Mutating an antibody Fv against an MPN domain protein

The target, an MPN domain-containing protein (possibly one domain of it) from unclassified Theionarchaea: MFLNQEQFRVILLDSKKRLIRTCIVSIGSLNAATVHPRDVYRPAITYGAASLILVHNHPSGDPTPSDQDILLAQQLYMCGSILDITVSDHAIIGTEGFVCLKEQELI

The starting antibody Fv: VH: QVQLVQSGAEVKKPGASVKVSCKASGYNFLIGYKHWVRQAPGQGLEWIGKIDPLEGETHFNQKFEDRATLTVDRSTSTVYMELSSLRSEDTAVYYCAKIGSNRDHYWGQGTTVTVSS VL: DIQMTQSPSSLSASVGDRVTITCRTSGNINSYLAWYQQKPGKAPKLLIYNANNLGDAVPSRFSGSGSGTDYTLTISSLQPEDFATYYCQHTYGSPSTFGGGTKVEIK

In silico complex, binder last:
Amino acid sequence: MFLNQEQFRVILLDSKKRLIRTCIVSIGSLNAATVHPRDVYRPAITYGAASLILVHNHPSGDPTPSDQDILLAQQLYMCGSILDITVSDHAIIGTEGFVCLKEQELI
Amino acid sequence: QVQLVQSGAEVKKPGASVKVSCKASGYNFLIGYKHWVRQAPGQGLEWIGKIDPLEGETHFNQKFEDRATLTVDRSTSTVYMELSSLRSEDTAVYYCAKIGSNRDHYWGQGTTVTVSS
Amino acid sequence: DIQMTQSPSSLSASVGDRVTITCRTSGNINSYLAWYQQKPGKAPKLLIYNANNLGDAVPSRFSGSGSGTDYTLTISSLQPEDFATYYCQHTYGSPSTFGGGTKVEIK
Repeated sequence: MFLNQEQFRVILLDSKKRLIRTCIVSIGSLNAATVHPRDVYRPAITYGAASLILVHNHPSGDPTPSDQDILLAQQLYMCGSILDITVSDHAIIGTEGFVCLKEQELI
Repeated sequence: QVQLVQSGAEVKKPGASVKVSCKASGYNFLIGYKHWVRQAPGQGLEWIGKIDPLEGETHFNQKFEDRATLTVDRSTSTVYMELSSLRSEDTAVYYCAKIGSNRDHYWGQGTTVTVSS
Repeated sequence: DIQMTQSPSSLSASVGDRVTITCRTSGNINSYLAWYQQKPGKAPKLLIYNANNLGDAVPSRFSGSGSGTDYTLTISSLQPEDFATYYCQHTYGSPSTFGGGTKVEIK
């Protein structure tokens, strides 16, 4: 989805990888100050997710991850491991493509 | 200052197994897959597989899937590659590496495994 | 699985020559391609990541170009220390495969 601001979403999945729901976690500039692990994992725990997919967009249309994106993704990935709610991937959405950080081994 | 230090050279007979270690230091060991790549004498680089040290997830080149085992000891920041049912064509230098879609590429020094009767 | 076809397999060149090595992929890898230099008895050394970015401490005579399925490593003026074997590798998902290598020899 192309948007004029960054949005961070979490896609909650059950044990058979079926969609439970999608939650918007943050709108606006994304960094450690605006995206907190508790805001990602609260809905995950509440709805009983077995795993999740993290998604955010870049309004520029360029899905290339910044250093800040990678740092945030690594932090959230490690939190998921501790909670046994696996982060399956983290996608950054651009205008004509996307980058999956786990698939690209950035997390 | 990042280092991947591998165990020493091995000489094995056909049918045996070998286990090569790779100890990481200088970075957060739990971030990023650890790859194993081999190179037979005079040959190119051949990807064996990778392991996620945090989750234990593994992926293998189909050629090695039945004979290779990758494991992690998180307490020592060490990954292991075990190759069973060795043949003479398994003679190679075996590398561990941290590889990705960025500048952070690190390779171990290599471990020579010789399989001969 | 994405196949990597590297050419030539070997070449002979003189100090000062411009050397071009190509890597063709069986599918679009979105410029997630690395180039390595390897000298006998040594581990591979990163030269180029993401098709056209220089690795740390890599001389500017090395450059990478290309997109999609066609990629090129160029050495603008070959130096004595550049006689080595060069490999491409895609970093676009798994498995991460290597080209067959290009041996650059002194003429």

Numbering runs sequentially along each chain. The site has two parts. On a target helix, heavy L30, I31 and L54 cover Q74, Y77, M78 and S81. Near the target's C-terminus, heavy D52 and E57 form salt bridges with K102, heavy H35 and K50 hold E105, and heavy S101 hydrogen-bonds to Q104. All structures and mutational effects here are computed, not measured. Each variant is built on the incumbent, the best design so far, and compared with it.

1. Heavy L54F/E57D. In CDR-H2, L54 packs against target Y77, M78 and S81, and E57 pairs with K102. Make these mutations and predicted binding stays about level, so the starting design remains the incumbent. F54 trades M78 for T86, while D57, one carbon shorter, loses the salt bridge. The effects may be small or may cancel.

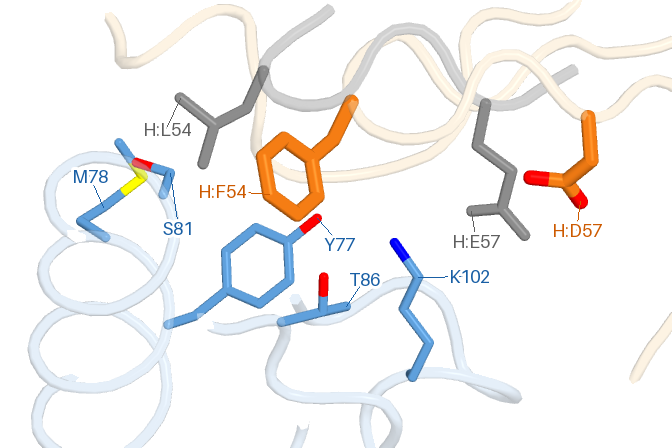
Heavy L54F/E57D with target Y77, M78, S81, T86 and K102; old side chains are gray, new ones orange and target residues blue. Only one of the repeated predictions is pictured each time, with dashes for its possible hydrogen bonds; the text follows the consensus of the predictions, so the two can differ.

2. Heavy L54N. The same leucine on the target helix now changes alone. The mutation is predicted to enhance affinity and is carried forward. N54 packs against target Y77 and hydrogen-bonds to it, and heavy G32 gains a backbone hydrogen bond with I107. Several polar contacts to K102 and Y77 disappear elsewhere, but an amide plausibly suits the partly polar tyrosine better than leucine does.

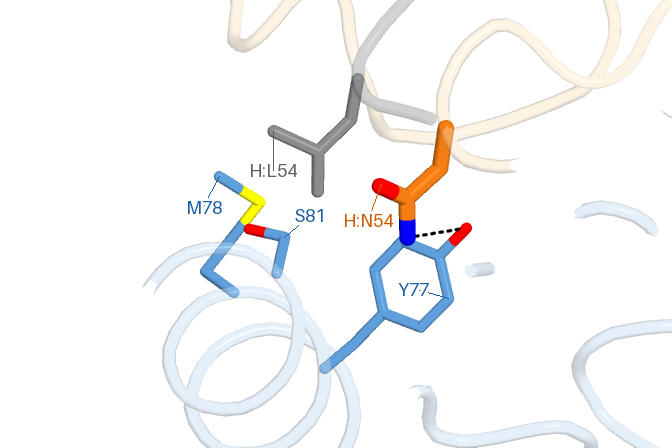
Heavy L54N with target Y77, M78 and S81.

3. Heavy G32D. This CDR-H1 glycine bonds backbone to backbone with target I107. Against the incumbent, the variant likely loses heavily on binding and is dropped. No reliable pose emerges, so we can only infer a cause: aspartate adds bulk and negative charge near the acidic end of the target chain.

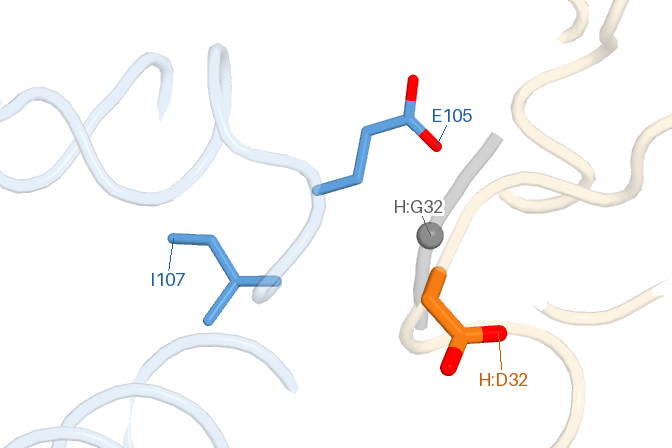
Heavy G32D with target E105 and I107.

4. Heavy E55F/I99L/S101G. E55 hydrogen-bonds to target T86, I99 grazes E105, and S101 makes several hydrogen bonds with Q104. The variant is expected to gain affinity and becomes the incumbent. F55 spreads over target Y77, G80, S81, I85 and T86, L99 still only grazes E105, and G101 keeps the backbone bond to Q104, though heavy G32 loses its bond to I107. An aromatic ring covering a largely nonpolar patch is an attractive explanation, but no mutation is isolated.

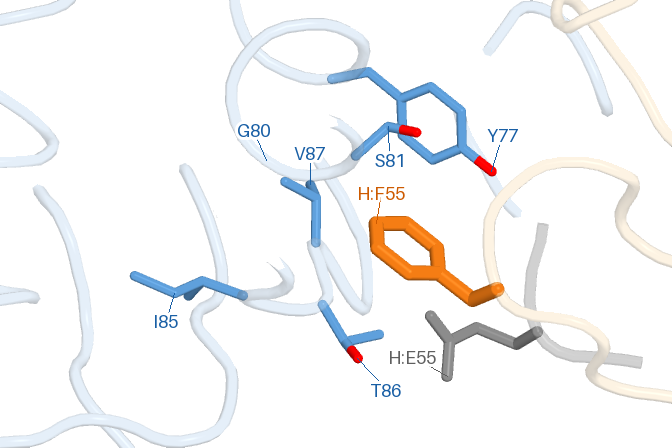
Heavy E55F with target Y77, G80, S81, I85, T86 and V87.

5. Heavy G32E/D52E/G100S. G32 lightly touches target E105 and I107, D52 bonds to Y77 and K102, and G100 brushes Q104 and E105. This variant is modelled as binding far less tightly than the incumbent and is discarded. It has no dependable pose. All three side chains grow, so crowding is plausible, and the acid at 32 recalls variant 3.

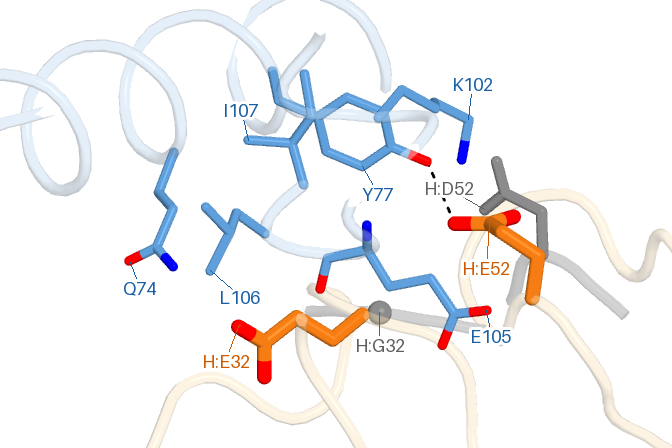
Heavy D52E/G32E with target Q74, Y77, K102, E105, L106 and I107.

6. Heavy N28Y/K98L. N28 in CDR-H1 makes glancing contact with target M78, as does K98 in CDR-H3 with E105. The predicted consequence for complex formation is a large loss, and the incumbent stays. Neither new residue holds a contact. Such faint interactions hardly explain the drop; perhaps K98 supports its loop or complements the target's negative charge.

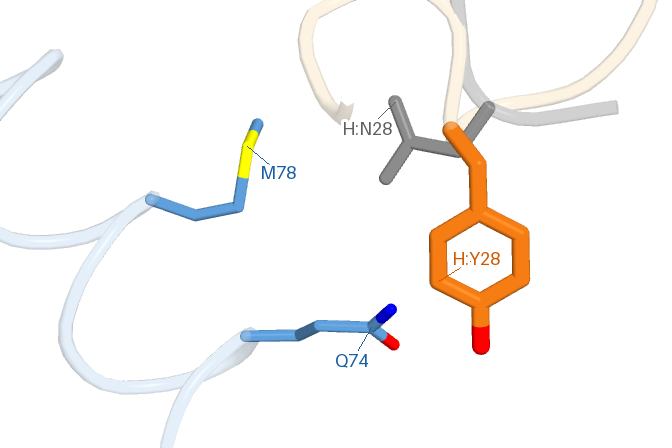
Heavy N28Y with target Q74 and M78.

7. Heavy N54D/G101F with light Y32N. N54 hydrogen-bonds to target Y77 and S81, while G101 and light Y32 meet Q104 through backbone and side chain respectively. With these mutations, predicted binding falls steeply, and none is kept. The complex has no trustworthy pose. A ring at 101 could obstruct the backbone approach to Q104 just as the tyrosine's packing is removed, though blame cannot be assigned.

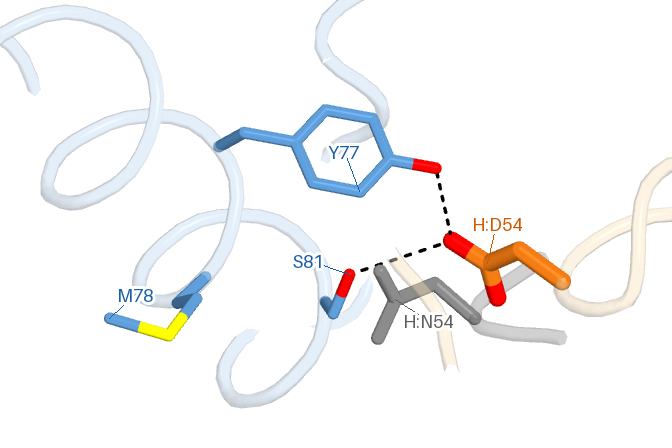
Heavy N54D with target Y77, M78 and S81.

8. Heavy N54D/F55Y. N54 bonds to target Y77 and S81, and F55 covers the patch from Y77 to T86. The pair is predicted to be roughly affinity-neutral, leaving the incumbent in place. D54 retains both hydrogen bonds. Y55 packs only against Y77 and T86, with new CDR-H1 contacts to Y77 and I107 perhaps compensating. Since aspartate is tolerated here, the other mutations become the likelier culprits in variant 7.

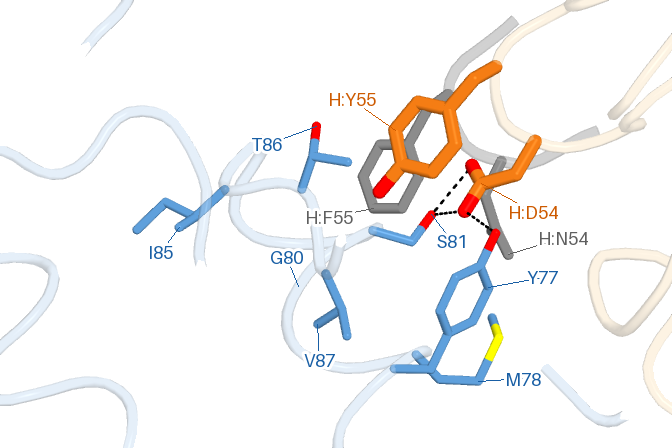
Heavy F55Y/N54D with target Y77, M78, G80, S81, I85, T86 and V87.

9. Light G93Y. This CDR-L3 glycine just reaches target E103. The variant likely loses to the incumbent on binding and is set aside. The tyrosine touches E103 no more than glycine does, and heavy H35 gains packing against E105. These contacts do not explain the loss; the loop may need glycine's backbone freedom.

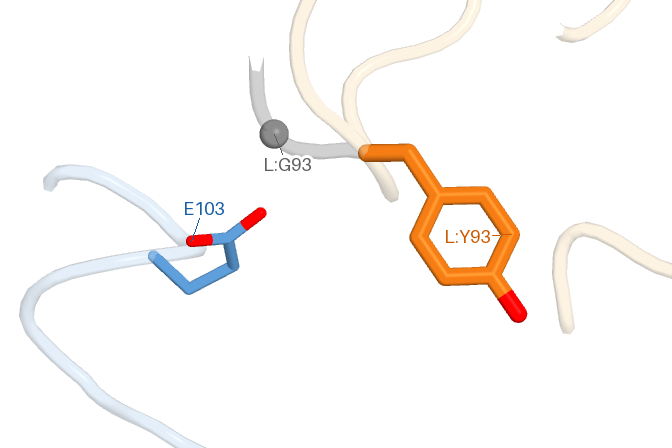
Light G93Y with target E103.

10. Light Y92I. The neighboring tyrosine has no persistent target contact in the incumbent. The variant is expected to keep about the same affinity and is not adopted. I92 packs against target E103, while heavy I31 loses M78. A hydrocarbon beside a charged side chain probably offers little.

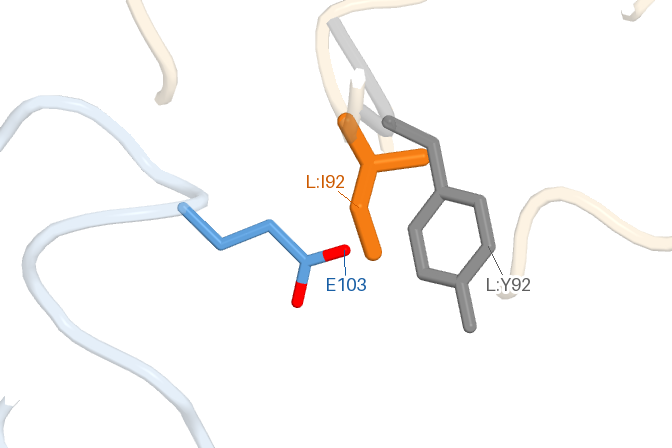
Light Y92I with target E103.

11. Heavy Y33S with light Y32T. Heavy Y33 lies against target K102 and E105, and light Y32 against Q104. The variant is modelled as binding less tightly, so both tyrosines stay. S33 makes a backbone hydrogen bond to E105, and T32 scarcely reaches Q104. Aromatic rings can cover the carbon stems of long polar side chains, which small replacements presumably leave exposed.

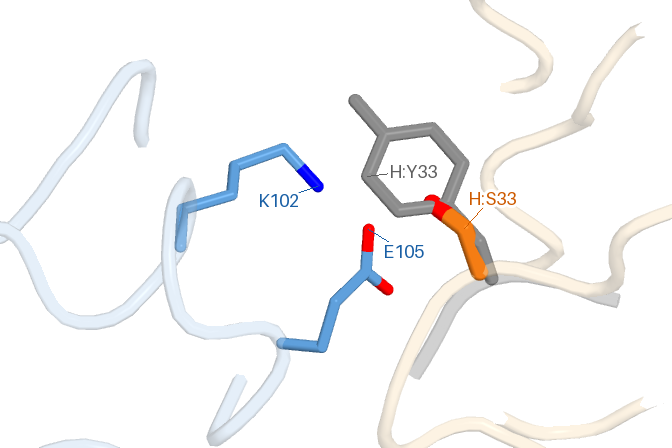
Heavy Y33S with target K102 and E105.

12. Light G93S. We return to the glycine that skims target E103. The computed consequence for binding is a loss, and glycine is retained. S93 makes no lasting contact. A small and a large side chain now both do worse, suggesting that backbone conformation matters here.

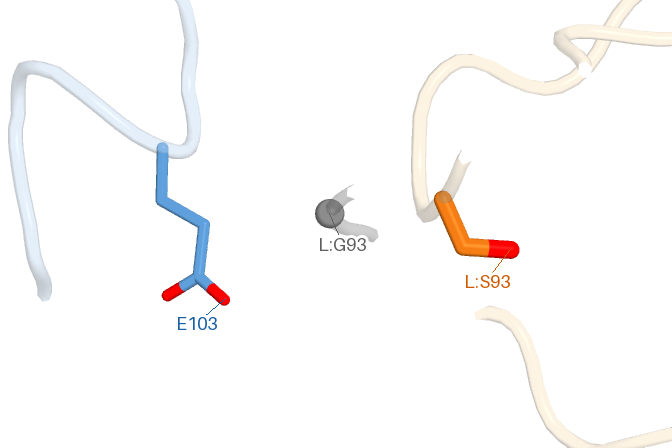
Light G93S with target E103.

13. Light N30K/P95T. Neither N30 in CDR-L1 nor P95 in CDR-L3 holds a target contact. Make both mutations and predicted binding goes up, giving a new incumbent. The new residues hold no contact either, but light Y32 now hydrogen-bonds to target E103, heavy N54 bonds to the Y77 backbone, and heavy F55 reaches V87. The effect seems indirect: lysine may attract the acidic region from a distance, or removing proline may let CDR-L3 settle differently.

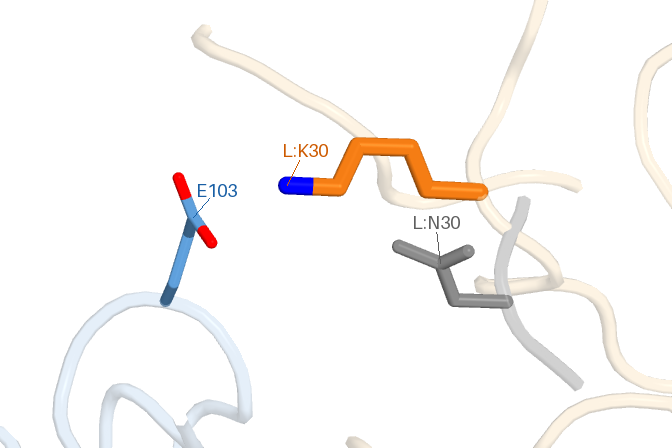
Light N30K with target E103.

14. Heavy G32D with light K30R. G32 grazes target E105 and I107, while K30 has no regular partner. The pair is predicted to reduce affinity and is rejected. R30 forms a salt bridge with target E103, packs against F98 and bonds to its backbone. D32 adds nothing, and heavy F55 loses V87. Given variant 3, the aspartate is the likelier cause, although the arginine is never tested alone.

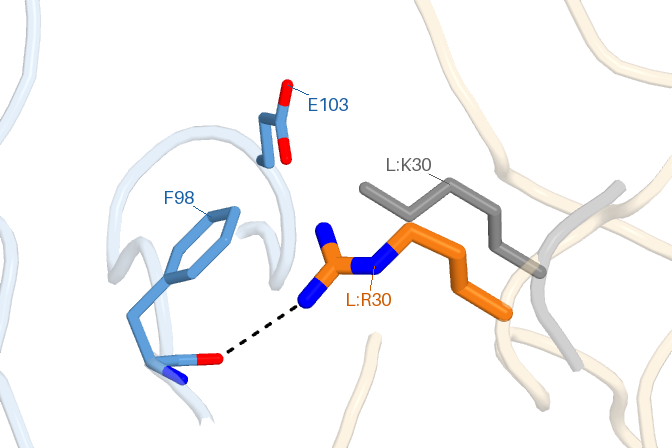
Light K30R with target F98 and E103.

15. Heavy G100R. This CDR-H3 glycine sits at the edge of contact with target Q104 and E105. Against the incumbent, the variant likely loses on binding and goes no further. R100 hydrogen-bonds to Q104 and packs against both residues, but the salt bridge from heavy K50 to E105 disappears. The added bulk apparently disturbs an interaction worth more than those it creates.

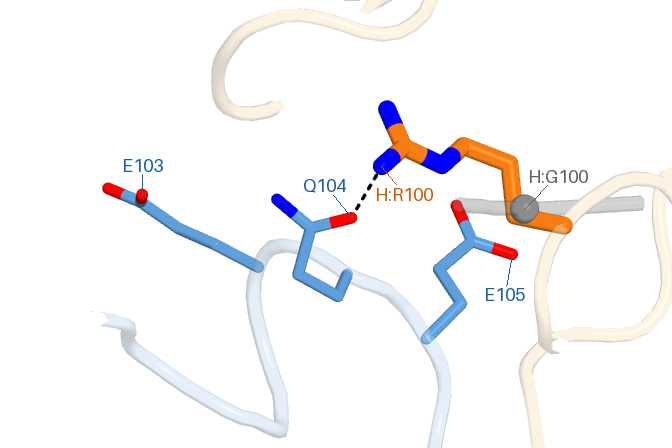
Heavy G100R with target E103, Q104 and E105.

16. Heavy N54L/F55D/G100P. N54 bonds to target Y77 and S81, F55 covers the patch extending to V87, and G100 skims Q104 and E105. The variant is expected to lose much of its affinity, and the incumbent stands. L54 packs against Y77, S81 and T86 without hydrogen bonds, D55 loses contact, and P100 only brushes Q104. Heavy K50 and D52 also lose their bonds to E105 and Y77. Both parts of the site are disturbed, which probably outweighs a few new contacts elsewhere.

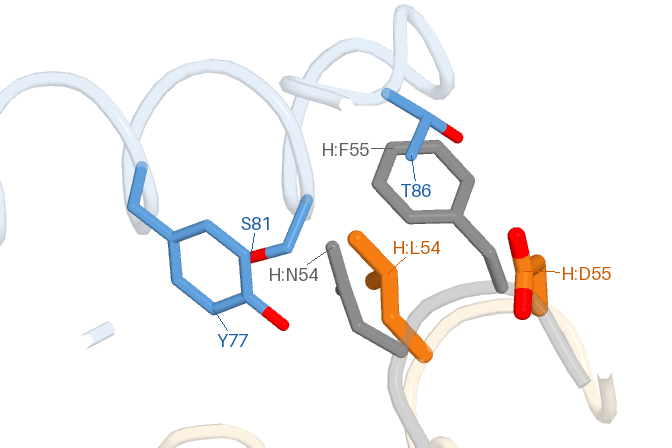
Heavy F55D/N54L with target Y77, S81 and T86, the old binder laid onto the new pose.

The best design overall is variant 13, carrying heavy L54N/E55F/I99L/S101G and light N30K/P95T. It is predicted to bind far better than the start, with moderate confidence in the modelled interface.

Its sequence: VH: QVQLVQSGAEVKKPGASVKVSCKASGYNFLIGYKHWVRQAPGQGLEWIGKIDPNFGETHFNQKFEDRATLTVDRSTSTVYMELSSLRSEDTAVYYCAKLGGNRDHYWGQGTTVTVSS VL: DIQMTQSPSSLSASVGDRVTITCRTSGNIKSYLAWYQQKPGKAPKLLIYNANNLGDAVPSRFSGSGSGTDYTLTISSLQPEDFATYYCQHTYGSTSTFGGGTKVEIK

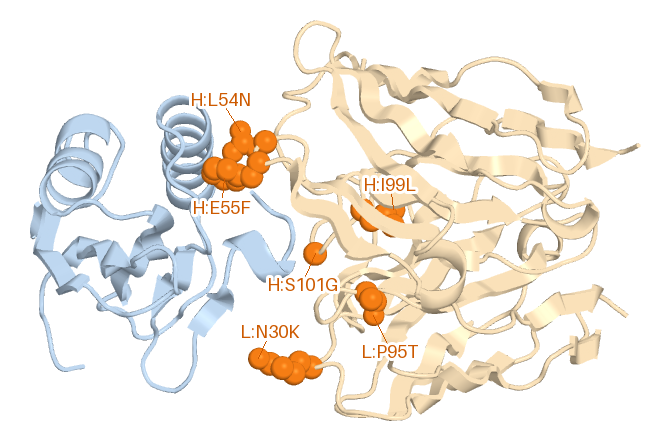
The whole final complex, with the target pale blue, the binder pale orange and side chains that differ from the start as orange spheres.

What does this target want? Along its helix, the predictions favor hydrophobic heavy L30 and I31 against M78, and a small hydrogen-bonding side chain at heavy 54 for Y77 and S81. They also favor an aromatic ring at heavy 55, over the patch running to V87, though that mutation is never isolated. Near the C-terminus, the favored designs keep complementary charges, heavy D52 for K102 and heavy K50 for E105, with heavy H35 also bonding to E105. Tyrosines at heavy 33 and light 32 supply packing, and heavy G101 meets the Q104 backbone.

The predictions disfavor acids at heavy 32, replacing the glycines at heavy 100 and light 93, shrinking the two tyrosines together, and the heavy N28Y/K98L pair. An added contact helps little if it displaces an established one.